# Redesigning a nanobody against a Pectobacteriaceae protein

The target is an RNA polymerase alpha subunit C-terminal domain-containing protein from Pectobacteriaceae, or possibly one domain of it.

Target sequence: MLINYTFNEETATELAGTEFEGPFDCVTVRLYKCFEISDEENYGETKKVCRTVAFVVTEDYVDHIEMRSAFSSYIEAREYFEFIRKKLFGSAPIIYLESIPYKTSSQLFYAGLKTLADINSATDARLLAIKGIGPASLKKLRNSISDLQTKLLYSDE

Starting nanobody, numbered sequentially: DVQLVESGGGVVQPGGSLRLSCVASGYTFSRISFGWYRQAPGKEREKVAHIYPFGITYYADSAKGRFTISRDESKNTVYLQMNSLRPEDTAAYYCRAYVASLFRSYWGQGTLVTVSS

Computed backbone of the complex, before any changes:
């Protein structure tokens, strides 16, 4: 199911993509359907034939593209694409949570909780121990991450 | 869609200063992260500076101490103040917007900066 393949953007069609922004890295995770064009001769005429040969997940940086993995199966490639998106989502800064006041984000930041993954892995007890974080603020924080994660599901189009 | 219009590029002598502007429209300005990138002829595009919502900033090593990124909410504009310019700062400068809730970025068309004697 994993295959050895050399990615060629010229013979690929983007099926999905999601952009992530970090302090120094901007990366787009993309899912491609990759094809091969060949000539087929019928009745003295040459026709071009397009054949799917791979499904590829890439990380596209501003200045280059890195192939992460290639698959013979769309389903496996899609699952890997979703896995990478989930990992990168967890690395997003908490300041991307639009419904959370700056003061709350600042308190979390100084407590060492800088990313969405930091919040998700922290217990409710840990978060409630931070000055200025009460049950209502905690609920809003958890809901804000959940809402953003839902938007991730629809962002690949 | 977010639309970005850069301006402020030009020709300047070494040691001079320029201020680039990037006017953004099509999304709530306060929720957009912005970056300035540059690409010199024959080189790859590189990030110069970044500004998050709430005004948190980052700079590439080549820009620290000379360049300042800022945002003006009232004018929907992001600036790059470039001081102590050197010939190696010659490049096309691009504004990039990132909208986290859409997981998508947008680019301006660029503005040219030339630093020469």
């Amino acid at each position: 199911m994993l295959i050895n393949y050399t990615f060629n953007e010229e013979t690929a069609t983007e099926l999905a993509g999601t952009e992530f922004e970090g302090p120094f890295d901007c990366v787009t995770v993309r899912l491609y359907k990759c094809f091969e064009i060949s000539d087929e001769e019928n009745y003295g005429e040459t026709k071009k034939v397009c054949r799917t040969v791979a499904f590829v997940v890439t990380e596209d940086y501003v200045d280059h593209i890195e192939m992460r993995s290639a698959f013979s199966s769309y389903i496996e490639a899609r699952e890997y694409f979703e896995f990478i998106r989930k990992k990168l989502f967890g690395s997003a800064p908490i300041i991307y949570l639009e419904s959370i006041p700056y003061k709350t984000s600042s308190q979390l930041f100084y407590a060492g909780l800088k990313t969405l993954a930091d919040i998700n892995s922290a217990t409710d007890a840990r978060l409630l121990a931070i000055k200025g974080i009460g049950p209502a603020s905690l609920k809003k924080l958890r809901n804000s991450i959940s809402d953003l994660q839902t938007k991730l599901l629809y962002s690949d189009e | 869609d977010v639309q970005l219009v850069e301006s402020g590029g030009g020709v300047v002598q070494p040691g001079g200063s320029l201020r680039l502007s990037c006017v953004a429209s099509g999304y709530t300005f306060s929720r957009i992260s912005f970056g300035w990138y540059r690409q010199a002829p024959g080189k790859e595009r590189e990030k110069v500076a970044h500004i998050y919502p709430f005004g948190i900033t980052y700079y590439a090593d080549s820009a620290k101490g000379r360049f300042t990124i800022s945002r003006d909410e009232s004018k929907n504009t992001v600036y790059l103040q470039m001081n102590s310019l050197r010939p190696e700062d010659t490049a096309a400068y691009y504004c990039r917007a990132y909208v986290a809730s859409l997981f998508r970025s947008y680019w301006g068309q660029g503005t040219l900066v030339t630093v020469s004697s």

All structures and binding outcomes here are computed, not measured.

## CDR1 and CDR2

The binder's Arg31 forms a salt bridge with target Glu98, and its Tyr52 rests against target Pro93, Ile95 and Tyr96. What's the predicted binding outcome of R31K + Y52H?

No meaningful shift, so the starting design remains the incumbent, the best so far. Lys31 touches Glu98 without the salt bridge, while His52 leaves Pro93 and hydrogen-bonds to Tyr96. The losses and gains may cancel.

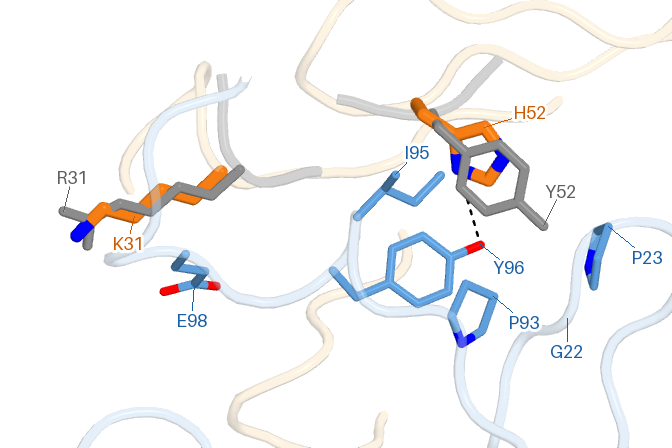
R31K + Y52H near target Pro93, Ile95, Tyr96 and Glu98, with old side chains gray, new ones orange and target residues blue. Each close-up shows one of several predicted models, with close polar atoms joined by dashes; the discussion ignores those that don't recur across predictions.

The binder's Tyr58 lies against target Pro23 and Phe24. Is the Y58F mutant predicted to strengthen or weaken binding?

Neither, and the incumbent stays. Phenylalanine keeps both contacts, suggesting that the hydroxyl adds little.

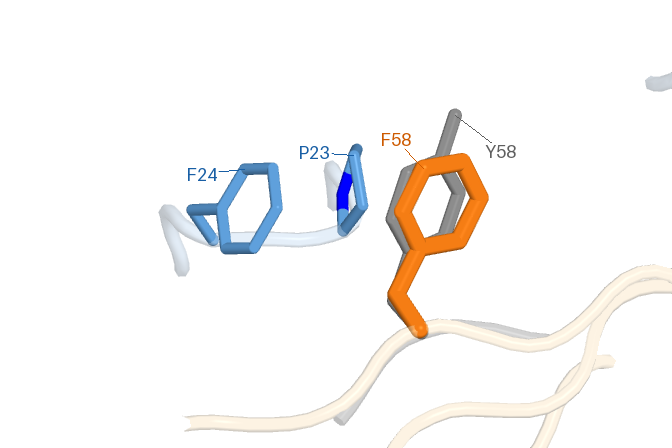
Y58F beside target Pro23 and Phe24.

With Tyr58 still on that patch, the binder's Pro53 only grazes target Ile95. Would P53R + Y58N be expected to make binding worse or better?

Better, and this mutant becomes the incumbent. Arg53 merely brushes target residues Ile95 through Glu98, while Asn58 hydrogen-bonds to the Pro23 backbone. Elsewhere, binder Ser33 and Tyr37 gain hydrogen bonds to target Glu21 and Asp25, respectively. A better polar fit may explain the gain, but neither replacement can take sole credit.

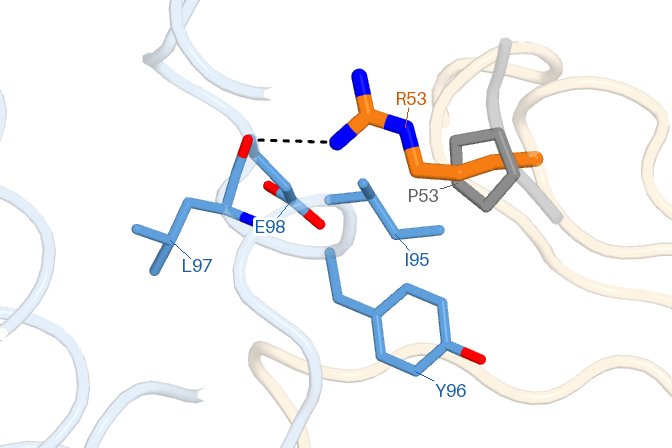
P53R beside target Ile95, Tyr96, Leu97 and Glu98.

## Around the target's Tyr96

In CDR3, the binder's Ala100 scarcely reaches target Leu148. What does A100W do to predicted binding?

It improves it, and the replacement is carried forward. Trp100 nestles among target Phe89, Ala92, Tyr96, Leu97, Leu116 and Leu148. Its broad indole ring probably fills a hydrophobic pocket that alanine's methyl group leaves vacant.

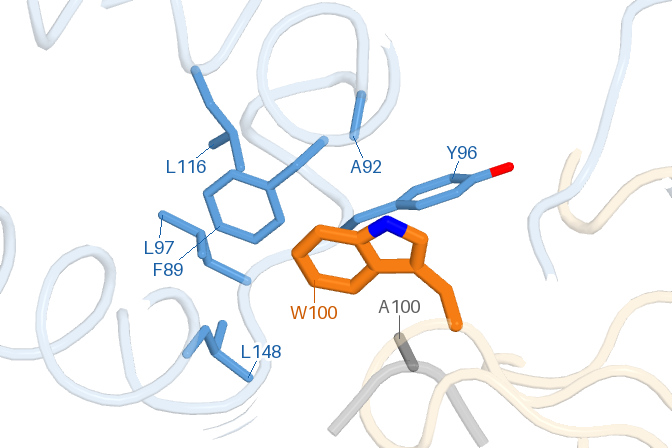
A100W among target Phe89, Ala92, Tyr96, Leu97, Leu116 and Leu148.

The binder's Phe54 now leans on target Ile95 and Tyr96. Is F54L predicted to strengthen or weaken binding?

Neither, so Phe54 stays. Leucine touches only Ile95, which seems to be enough hydrophobic contact here.

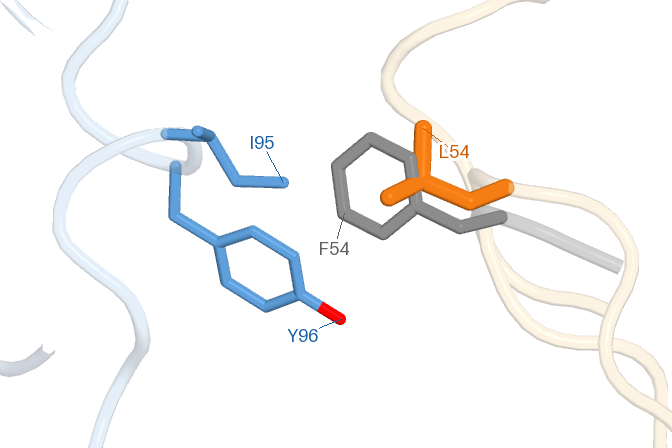
F54L beside target Ile95 and Tyr96.

The binder's Arg53 sits against target Tyr96. Its Tyr98 covers target Glu19, Phe20, Glu21 and Cys26 and hydrogen-bonds to the Glu19 backbone. Would R53Q + Y98F make modelled binding worse or better?

Far worse, and the incumbent stands. Gln53 meets target Pro93, Ile95 and Phe109 and bonds to the backbones of target Ile95 and Lys114. Phe98 lacks the Glu19 bond and the Cys26 contact, and binder Arg31 loses its salt bridge. The interface seems to shift unfavorably, though this pair alone cannot show which replacement is responsible.

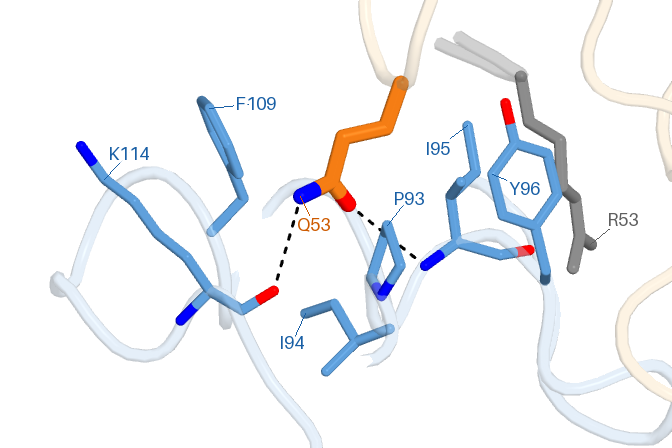
R53Q near target Pro93, Ile95, Tyr96, Phe109 and Lys114, with the old binder laid onto the new pose.

## The strand around the target's Glu21

Binder Tyr98 thus keeps its place across target Glu19 to Glu21 and Cys26. What's the computed binding outcome of Y98V?

A large reduction, so the mutant is dropped. Valine reaches only Glu21 and Cys26, giving up Glu19 and Phe20. A short, branched side chain probably cannot cover the strand as a ring does.

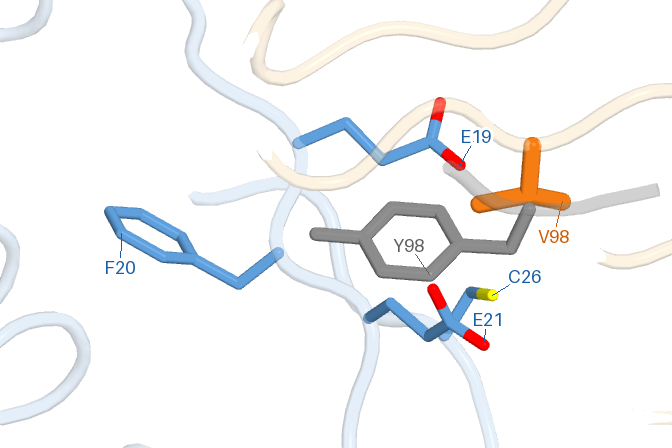
Y98V beside target Glu19, Phe20, Glu21 and Cys26.

The binder's Ser33 hydrogen-bonds to target Glu21. Is the S33K mutant predicted to strengthen or weaken binding?

To weaken it greatly, so serine stays. Lys33 does form a salt bridge with Glu21, but binder His50 loses its hydrogen bond to that residue, and binder Tyr27 loses its bond to target Glu98. The long side chain may disrupt more than its charge repays.

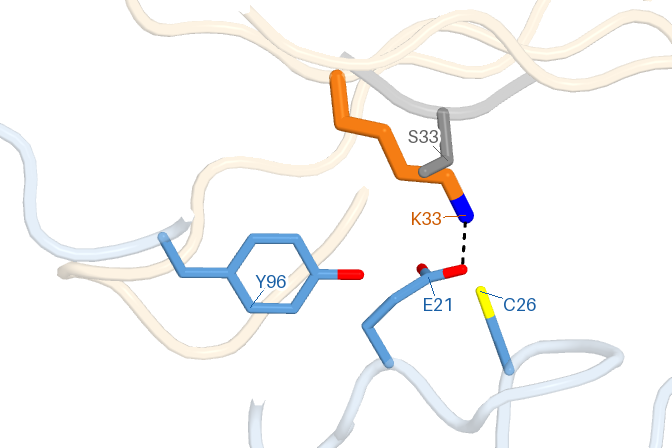
S33K near target Glu21, Cys26 and Tyr96.

## CDR3 and its partners

The binder's Ser101 hydrogen-bonds to target Glu98 and, through its backbone, to target Lys151. Would S101N make predicted binding worse or better?

Neither, and the incumbent holds. Asn101 keeps the Glu98 bond and exchanges the Lys151 bond for contact with target Leu148, apparently an even trade.

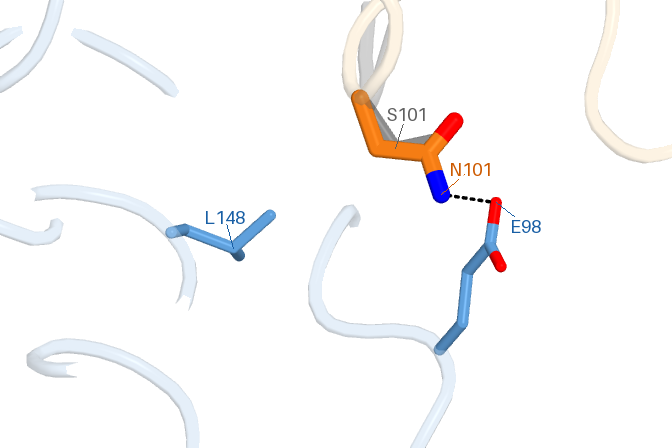
S101N beside target Glu98 and Leu148.

Binder Trp100 occupies its pocket, while binder Phe103 contacts target Thr18, Phe20, Phe89, Lys151 and Leu152. What's the predicted effect of W100L + F103H on binding?

A large reduction, and neither replacement is kept. The mutant cannot be placed reliably on the target, so its contacts are unknown. Shrinking one hydrophobic anchor while making the other more polar is a plausible cause.

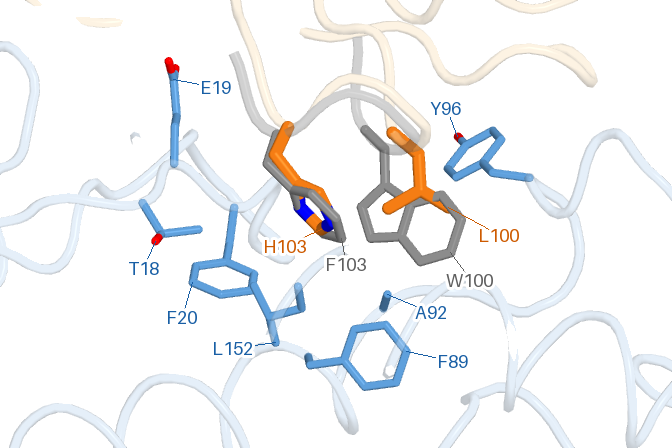
W100L + F103H near target Thr18, Phe20, Phe89, Ala92, Tyr96 and Leu152.

The binder's Arg96 forms salt bridges with target Glu19 and Asp25 and touches target Cys26. Is R96M expected to strengthen or weaken binding?

To weaken it, so arginine stays. Methionine only skims Cys26, and being uncharged it forms neither salt bridge, which probably accounts for the loss.

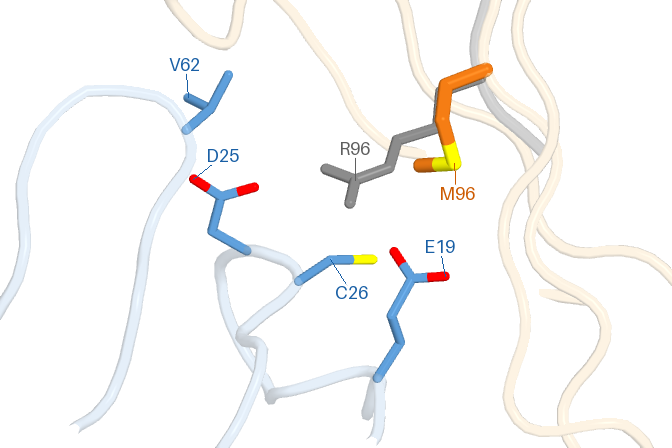
R96M near target Glu19, Asp25, Cys26 and Val62.

Binder Trp100 spans the target pocket that includes Phe89 and Leu97. Would W100Y make computed binding worse or better?

Worse, and the incumbent remains. Tyrosine retains target Ala92, Tyr96, Leu116 and Leu148 but misses Phe89 and Leu97. The pocket appears to reward size as well as aromatic character.

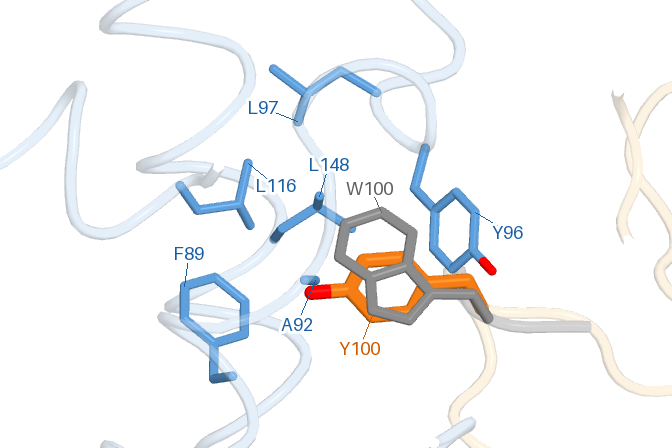
W100Y among target Phe89, Ala92, Tyr96, Leu97, Leu116 and Leu148.

Binder Tyr98 both covers the target strand and bonds to its Glu19 backbone. What's the predicted binding outcome of Y98F alone?

No meaningful shift, so tyrosine stays. Phenylalanine loses the hydrogen bond but still covers target Glu19, Phe20, Glu21 and Cys26. Set beside Y98V, this suggests that the ring matters more than the hydroxyl. It also points to R53Q, alone or in combination, as the trouble in R53Q + Y98F.

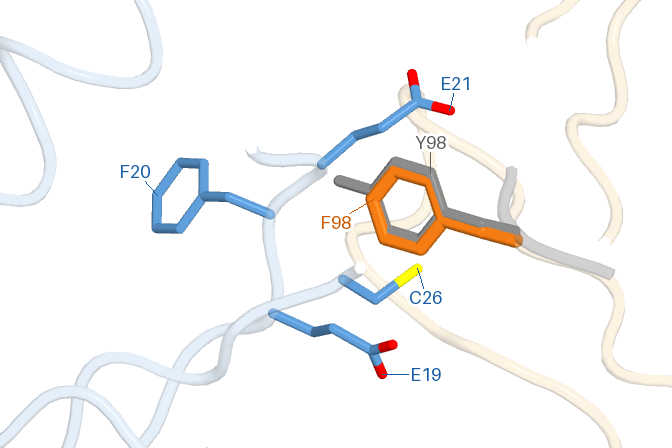
Y98F beside target Glu19, Phe20, Glu21 and Cys26.

## Polar contacts across the loops

Binder Ser33 bonds to target Glu21, and binder Arg96 pairs with target Glu19 and Asp25. Is S33N + R96P predicted to strengthen or weaken binding?

To weaken it sharply, leaving the incumbent in place. No trustworthy arrangement of the complex emerges, so contacts cannot explain the result. Proline removes the charge and may distort the base of CDR3, but asparagine could also contribute.

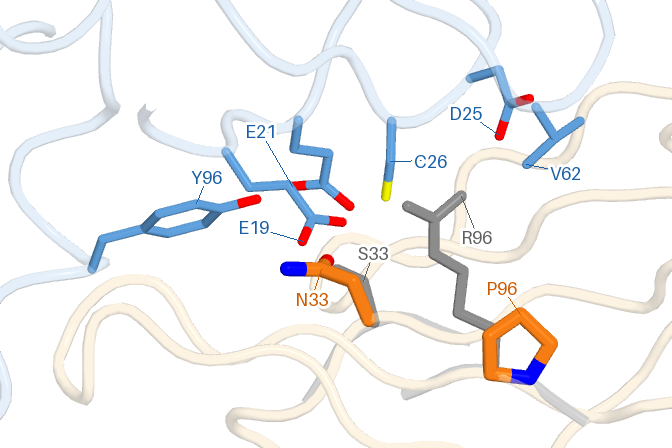
S33N + R96P near target Glu19, Glu21, Asp25 and Cys26, with the mutant laid onto the earlier design's pose.

Binder Arg31 holds target Glu98 by a salt bridge and a bond to its backbone. Binder Asn58 bonds to the backbones of target Pro23 and Phe24. Would R31K + N58E make modelled binding worse or better?

Far worse, and the mutant is discarded. Lys31 keeps the salt bridge but not the backbone bond, while Glu58 loses its bonds and hardly reaches the loop. A negative charge may suit this acidic neighborhood poorly, although neither replacement is tested alone.

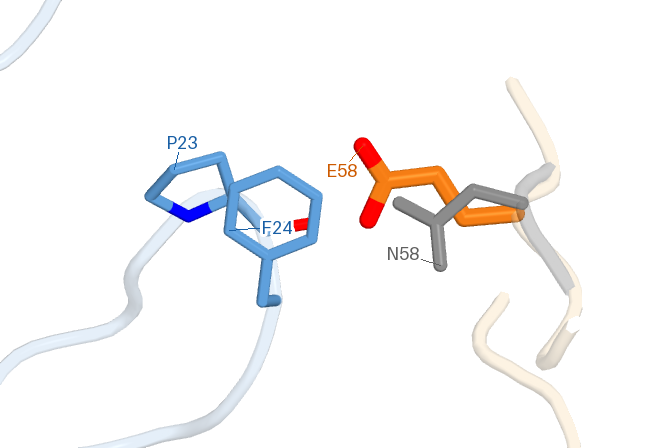
N58E near target Pro23 and Phe24, with the old binder laid onto the new pose.

## The whole interface

The best design carries P53R + Y58N + A100W. It is predicted to bind far better than the starting nanobody, and its interface is modelled with confidence.

Final sequence: DVQLVESGGGVVQPGGSLRLSCVASGYTFSRISFGWYRQAPGKEREKVAHIYRFGITNYADSAKGRFTISRDESKNTVYLQMNSLRPEDTAAYYCRAYVWSLFRSYWGQGTLVTVSS

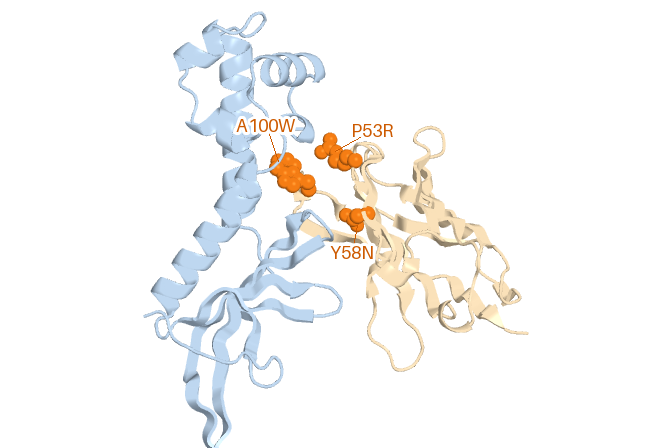
The final complex, with the target pale blue, the binder pale orange and the side chains of P53R + Y58N + A100W as orange spheres.

The predictions favor a binder anchored by aromatic CDR3 residues. Position 100 does best with tryptophan in the hydrophobic pocket, and position 98 takes tyrosine or phenylalanine over the target strand. Binder Phe103 adds a neighboring hydrophobic contact, though it is never varied alone.

Facing the target's Glu19, Glu21 and Asp25, the predictions favor arginine at binder position 96 and a small hydrogen-bonding serine at 33. In CDR2 they favor Arg53 and Asn58 together, while position 54 tolerates leucine, as CDR3 position 101 does asparagine.

They argue against shrinking the aromatic anchors, neutralizing binder Arg96 or putting lysine at 33. Gln53, Glu58 and Pro96 in the binder are also suspect, on the evidence of paired replacements only.